Interviewer: Which surface of 7,8-dihydroneopterin aldolase does this minibinder cover?

The target sequence: MDKIFVEGMRFYGYHGAYRAENELGQRFNADVVLEMDTRNAASTDELEDTVNYALVYSLAQEIIEGDAVQLVETLANRLADRLLEVFPPVQGVTVKVTKPDPPIHGHYNAVAVEVSRERRRNEH

The starting binder: GFLELYLKNPSELYEQLKKVTGEGLFKEPLDELKEILDEQEELSEDVIKFAHFVLIMIFQILEEKEEETEEVKKQKKNTKKIKKRLVKKIAQQ

The predicted pose of the binder on its target:
């Protein structure tokens, strides 16, 4: 299955289980991989036959810069679900949401959650 | 200062922040952050993580105070101001 990458999206959000996170916010990154057959788009060379990358960014922004949730898992799962909902030709998605600045008493590069989804009705 | 303590041991920095009492609550670590923001044109990842860690820990400690005095309110507001400066500086680099 062909893959379309929308990588390195950078956002600022107020998600977290602690009030300090909800009040001060922090950086969040998102990386998206969409699985679809690209052959039709290649044959027509029409923008409407592939994924609108700007819309992928807007969906990520809506979720990650929107109303606060507690868990990074919530962000990643919601974005994955929205991507499958918005882009019918997409058969699978992989979403990684990263916190570069986890407020942990230690040294880390980041904390991240990656989720994968396949279209349950792709046999139709 | 506080940056060097963070780089050595974040848990020790947190314990030092917890011991702060009296007038000018957290003034010294917040002033250090302000100096860093004023003096450095580009912030390294370590400095960004330090700044975020200190601001989050200070706000958490202030939230845990049983009584929200005028000093606590003042320092919460100061913490938010410094965070806004941090975010703006990151966006510019």
């Amino acid at each position: 299955m062909d893959k379309i990458f929308v990588e390195g999206m950078r956002f600022y959000g107020y998600h977290g289980a602690y009030r300090a996170e909800n009040e001060l916010g922090q950086r969040f990154n998102a990386d998206v991989v969409l699985e679809m057959d690209t052959r039709n788009a290649a044959s027509t060379d029409e923008l409407e036959d592939t994924v609108n990358y700007a819309l992928v960014y807007s969906l990520a922004q809506e979720i990650i810069e929107g109303d606060a949730v507690q868990l990074v898992e919530t962000l990643a799962n919601r974005l994955a679900d929205r991507l499958l909902e918005v882009f019918p030709p997409v058969q699978g998605v992989t979403v990684k949401v990263t916190k570069p600045d986890p407020p942990i008493h230690g040294h880390y590069n980041a904390v991240a959650v990656e989720v994968s989804r396949e279209r349950r009705r792709n046999e139709h | 200062g506080f940056l060097e303590l963070y780089l050595k041991n974040p848990s020790e920095l947190y314990e030092q922040l917890k011991k702060v009492t009296g007038e000018g609550l957290f003034k010294e670590p917040l002033d250090e952050l302000k100096e860093i923001l004023d003096e450095q044109e580009e912030l390294s990842e370590d400095v960004i993580k330090f700044a975020h860690f200190v601001l989050i820990m200070i706000f958490q400690i202030l939230e845990e105070k049983e009584e929200e005095t005028e000093e606590v309110k003042k320092q919460k507001k100061n913490t938010k101001k410094i965070k806004k400066r941090l975010v703006k500086k990151i966006a510019q680099q």

Designer: It covers a short target helix around Ala20 and Leu24, neighbouring strands, and the loop from Pro100 to Asn109. Every structure and outcome here is a model's prediction, untested by experiment.

Interviewer: Describe what E45L, F59Y and K83Y do to predicted affinity.

Designer: It holds steady, so the start remains the working design. Binder Leu45 gives up a salt bridge to target Arg27, while Tyr59 keeps the old packing on target Ala20, Glu23 and Leu24. Binder Tyr83 leaves target Tyr12 but hydrogen-bonds to the Gly25 backbone. Gains and losses may cancel.

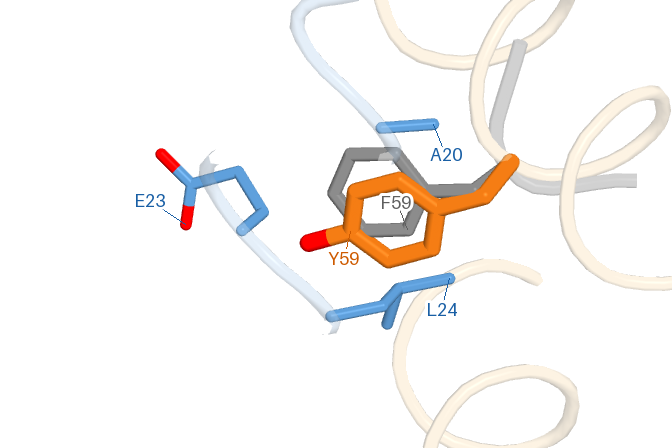
F59Y beside target Ala20, Glu23 and Leu24, with the old side chain gray, the new orange and the target blue. The close-ups each come from a single predicted structure, whose polar contacts are dashed; the discussion ignores those that don't recur across predictions.

Interviewer: Suppose Y14R were present. Would the binder be poorer?

Designer: Yes, poorer in the prediction. Arginine in the second helix still lies against target His105, but binder Tyr6 and Leu7 lose their backbone hydrogen bonds to target His107. A flat ring may seat this region better than a flexible, charged chain.

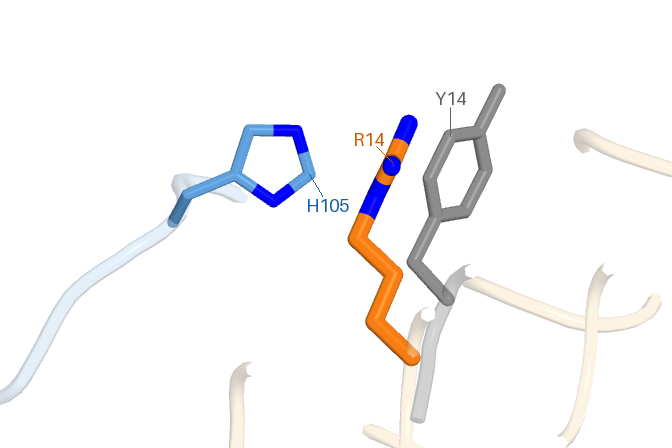
Y14R beside target His105.

Interviewer: Could E45N, M57I and F59Y cost it some grip?

Designer: Yes, the modelled grip loosens. Binder Asn45 lacks the salt bridge to target Arg27, and Ile57 loses methionine's contact with target His105, perhaps through shorter reach. Binder Tyr59 packs as before. No mutation can be singled out.

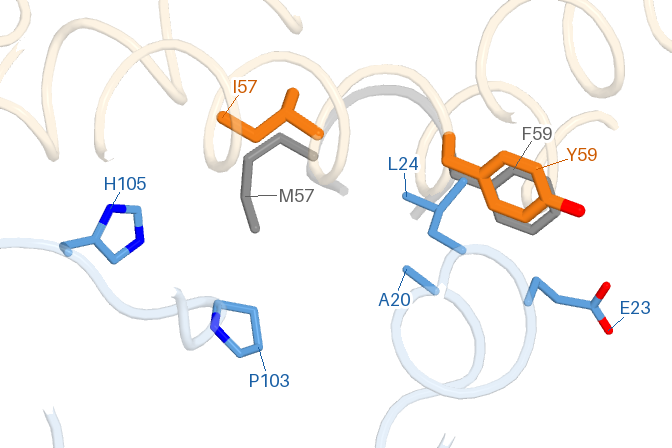
F59Y and M57I with target Ala20, Glu23, Leu24, Pro103 and His105.

Interviewer: How do Y6S, L7N and K49L change affinity?

Designer: Predicted affinity drops sharply, and no reliable binding arrangement emerges. Binder Tyr6 and Leu7 originally meet target His107. Binder Lys49 pairs with target Asp101 and hydrogen-bonds to the Pro100 and Asn109 backbones, which leucine's side chain cannot do. Either region could be responsible.

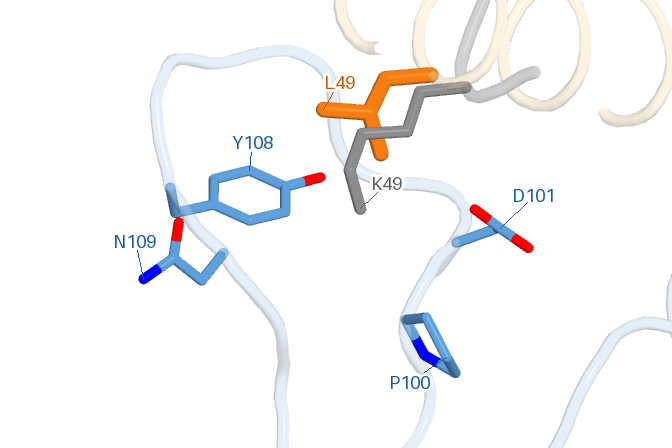
K49L with target Pro100, Asp101, Tyr108 and Asn109.

Interviewer: What is the expected outcome of E41D, F50Y and H52T?

Designer: Likely improved binding, and this candidate becomes the working design. Binder positions 41 and 50 have no lasting target contact either way. Thr52, in the fourth helix, stays against target Asp101 but loses histidine's hydrogen bond there and its packing on Gln26. Binder Ile48 and Ile90 gain packing on target Arg27 and Tyr12, respectively. The smaller residue may let the helices settle, though its contribution isn't isolated.

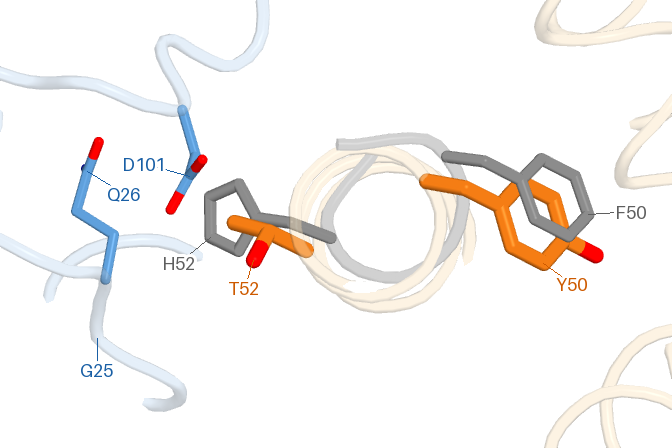
H52T and F50Y with target Gly25, Gln26 and Asp101.

Interviewer: Are T52Q, F53Y and I56T likely to hurt the interaction?

Designer: No, it is predicted to stay about the same, so they aren't kept. Binder Gln52 and Tyr53 add hydrogen bonds to the target's Gly25 backbone and His105, respectively. That may offset the smaller, polar Thr56 barely reaching target Leu24 and Pro103, where isoleucine packs.

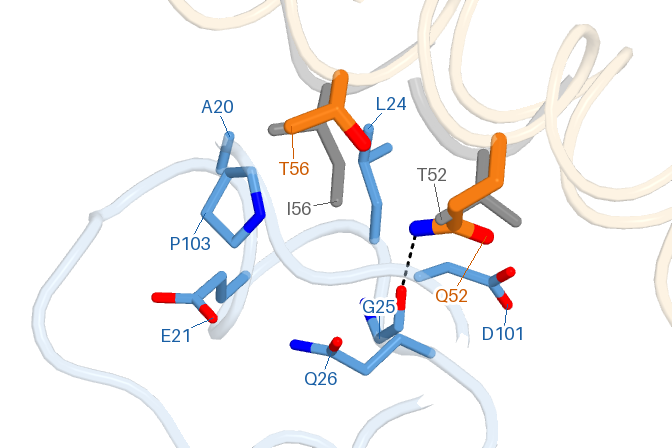
I56T and T52Q with target Leu24, Gly25, Gln26, Asp101 and Pro103.

Interviewer: Describe the effect of Y14K, F59S and Q60H.

Designer: Predicted affinity falls steeply. Binder Lys14 swaps packing on target His105 for a hydrogen bond. Ser59 only grazes target Ala20, Glu23 and Leu24, which phenylalanine covers, and binder position 60 remains marginal. Lost aromatic packing is a plausible cause.

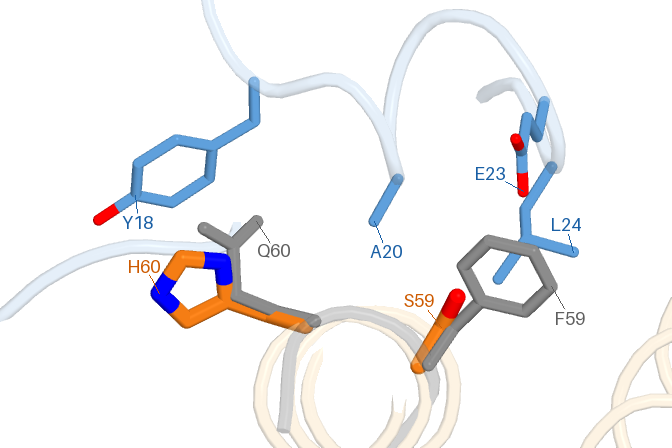
F59S and Q60H with target Tyr18, Ala20, Glu23 and Leu24.

Interviewer: With K83R, would it bind less well?

Designer: No, it models about as well, and lysine stays. Both long, positive side chains reach from the fifth helix to pack on target Leu24 and hydrogen-bond to target Tyr14.

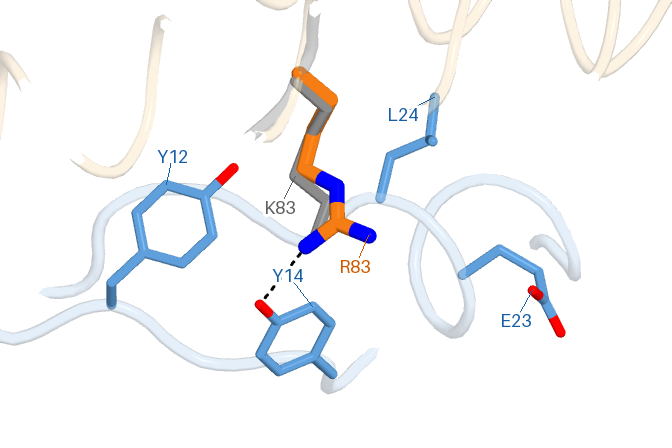
K83R with target Tyr12, Tyr14, Glu23 and Leu24.

Interviewer: Could Y6F, E45I and L55F loosen its hold?

Designer: Yes, the predicted hold weakens greatly, with no dependable placement on the target. Binder Ile45 cannot form a salt bridge with target Arg27, but leucine there is tolerated in another combination. Binder Tyr6 and Leu55 have little target contact in the working design, so contacts don't explain the size of the loss.

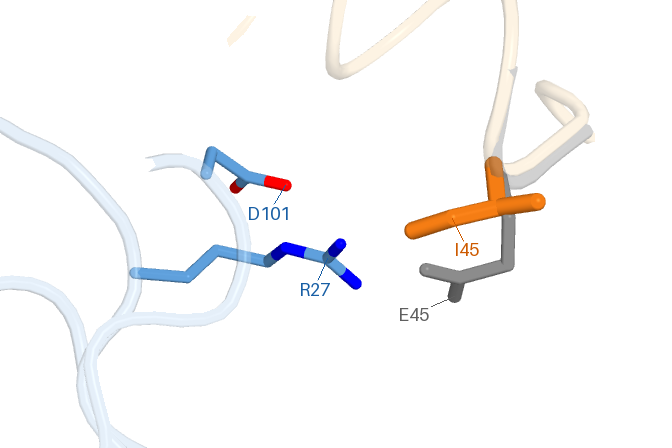
E45I, laid onto the working design's pose, with target Arg27 and Asp101.

Interviewer: How does E63L change affinity?

Designer: It probably raises it, by the prediction, and joins the working design. Binder Glu63, in the fourth helix, forms a salt bridge with target Arg19. Leucine gives that up but packs on both Arg19 and Ala20. Covering alanine and arginine's hydrocarbon stem seems worth more than a charge pair that water can compete for.

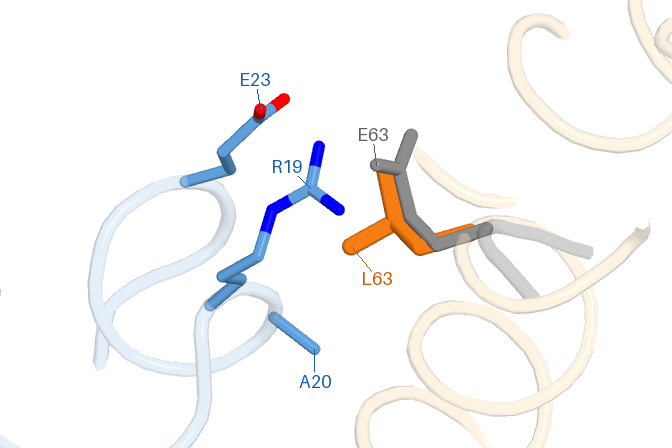
E63L with target Arg19, Ala20 and Glu23.

Interviewer: What should we expect from E45N, F59M and K83Q?

Designer: Better predicted binding, so all three carry forward. Binder Asn45 hydrogen-bonds to target Arg27, shedding a negative charge near target Asp101. Met59 keeps the packing on target Ala20 and Leu24 but leaves Glu23. Gln83 trades hydrogen bonds to target Tyr12 and the Gly25 backbone for ones to target Tyr14 and the Leu24 backbone. Credit is shared, especially as E45N also appears in a weaker candidate.

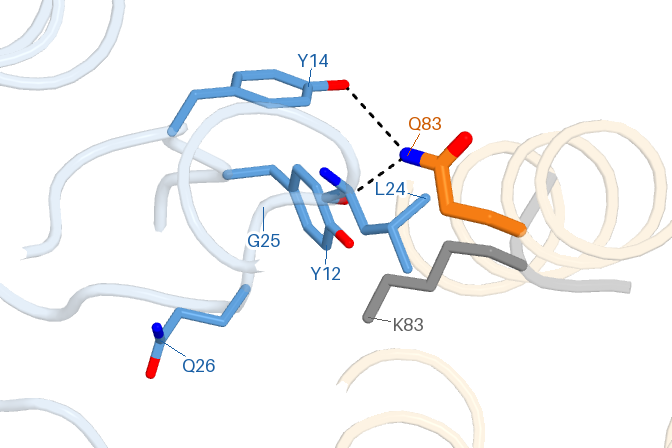
K83Q with target Tyr12, Tyr14, Leu24, Gly25 and Gln26.

Interviewer: Would Y14F, K80Q and Q93F harm the interaction?

Designer: Yes, the model suggests so. Neutral Gln80 loses the binder's salt bridge to target Glu23. Binder Phe14 still packs on target His105 but lacks tyrosine's hydroxyl, and the terminal residue barely reaches target Arg10 either way. The lost charge or hydroxyl could matter.

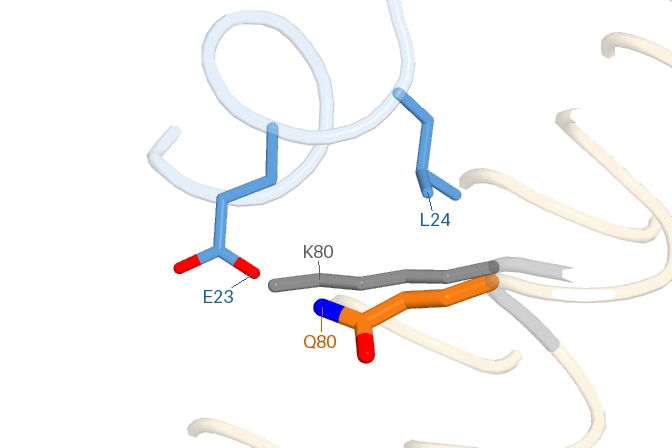
K80Q with target Glu23 and Leu24.

Interviewer: Describe the change from S11D, K49R and M59Q.

Designer: Predicted affinity falls. Binder Asp11 gains hydrogen bonds to target His105 and the Gly106 backbone, and Gln59 gains one to target Glu23. Binder Arg49 keeps lysine's backbone bonds but loses the salt bridge to target Asp101. The added polar contacts apparently don't compensate.

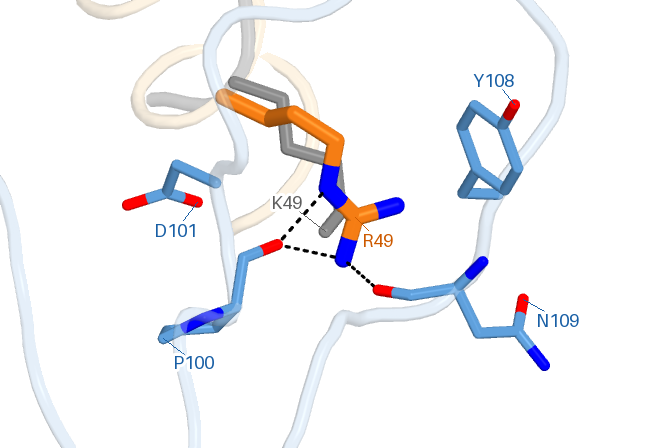
K49R with target Pro100, Asp101, Tyr108 and Asn109.

Interviewer: Suppose it carried Y14Q. Would it be a poorer binder?

Designer: Yes, according to the model. Glutamine still touches target His105, but binder Leu7, Pro10 and Phe53 each lose a contact with that loop. Since a neutral replacement also fares worse, charge alone seems insufficient to explain arginine's result. Tyrosine may support the surrounding packing.

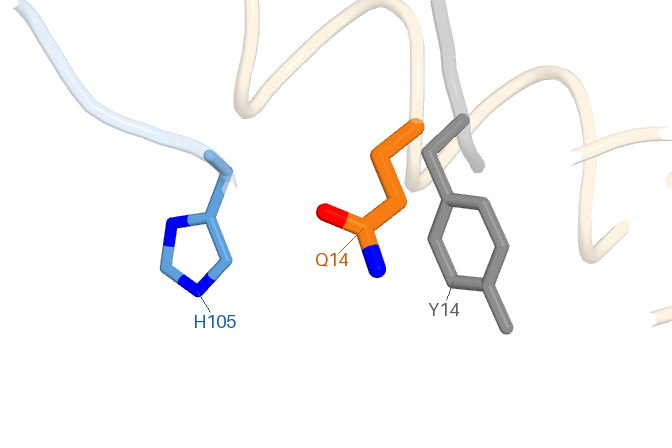
Y14Q beside target His105.

Interviewer: Could F53S, K80E and V87W cost some grip?

Designer: Yes, the computed grip loosens. Binder Phe53 covers target Pro103, Ile104 and His105, whereas serine offers only a hydrogen bond to the Ile104 backbone. Binder Glu80 now faces a like charge in target Glu23, while Trp87 keeps valine's contact with target Tyr12. Lost packing and repulsion may both contribute.

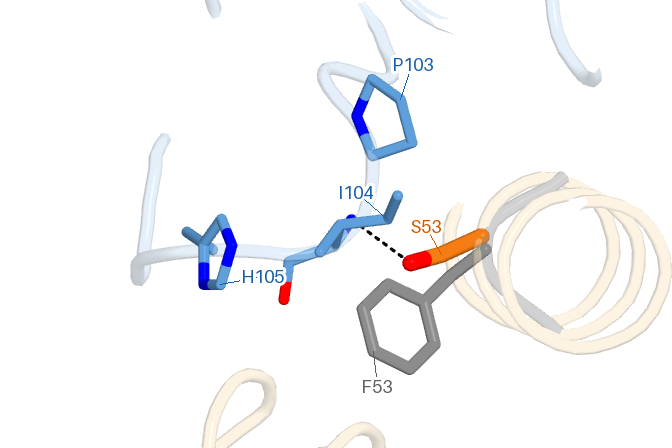
F53S with target Pro103, Ile104 and His105.

Interviewer: How do Y14F, I48P and L63M affect affinity?

Designer: They are predicted to lower it greatly. Binder Phe14 and Met63 keep their target partners, but Pro48 loses isoleucine's packing on target Arg27, and binder Asn45 loses its hydrogen bond there. Proline may distort the fourth helix, though it isn't tried alone.

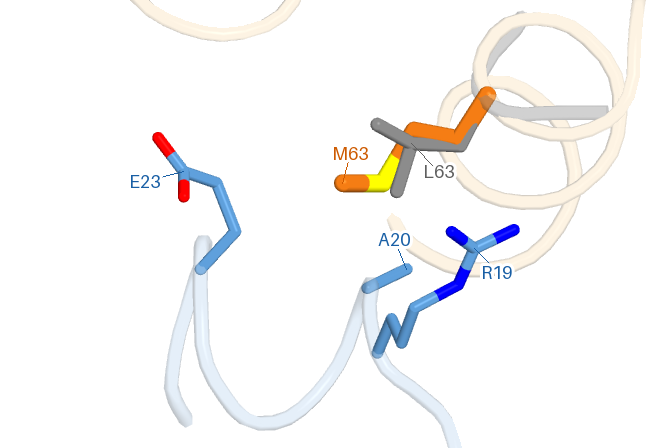
L63M with target Arg19, Ala20 and Glu23.

Interviewer: What is expected of K8Q, T52V and L63F against the working design?

Designer: Likely impaired binding in the model. Binder Gln8 gains a backbone hydrogen bond to target His107 as Leu7 loses one. Val52 packs on target Asp101 as threonine does, and the larger Phe63 extends to target Glu23. The contacts give no clear explanation.

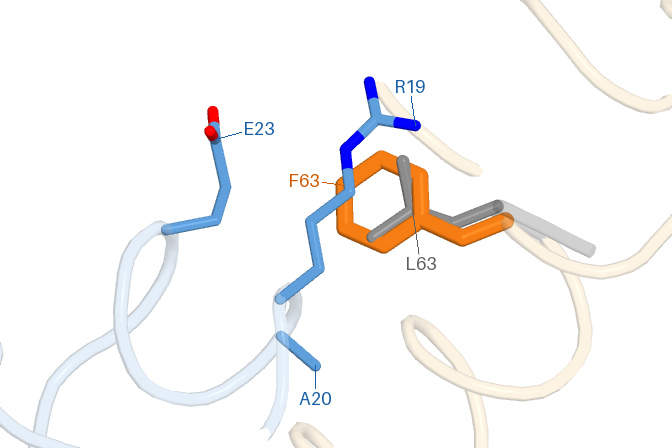
L63F with target Arg19, Ala20 and Glu23.

Interviewer: Which design comes out best, and what does this target want?

Designer: The best carries E41D, E45N, F50Y, H52T, F59M, E63L and K83Q. It is predicted to bind far better than the start, with a confidently modelled interface.

Its sequence: GFLELYLKNPSELYEQLKKVTGEGLFKEPLDELKEILDEQDELSNDVIKYATFVLIMIMQILLEKEEETEEVKKQKKNTKKIQKRLVKKIAQQ

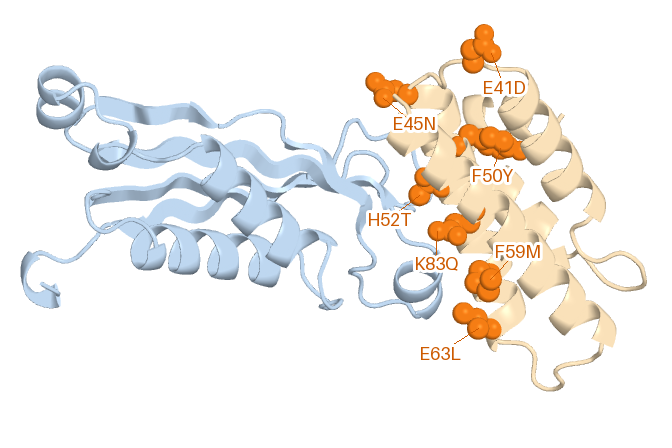
The final complex, with the target pale blue, the binder pale orange and side chains that differ from the start as orange spheres.

Designer: The predictions favor nonpolar cover from binder Ile56, Met59 and Leu63 over the target helix bearing Arg19, Ala20 and Leu24, with binder Tyr14, Phe53 and Met57 against target His105. Charge looks useful where binder Lys49 meets target Asp101 and binder Lys80 meets target Glu23. Neutral polar residues suit binder positions 45, 52 and 83, though alternatives are tolerated.

The clearest lessons, from single mutations, are tyrosine at binder position 14 and leucine rather than glutamate at 63. Combined mutations argue more tentatively against serine at 53 or 59, proline at 48, and giving up the lysines at 49 and 80.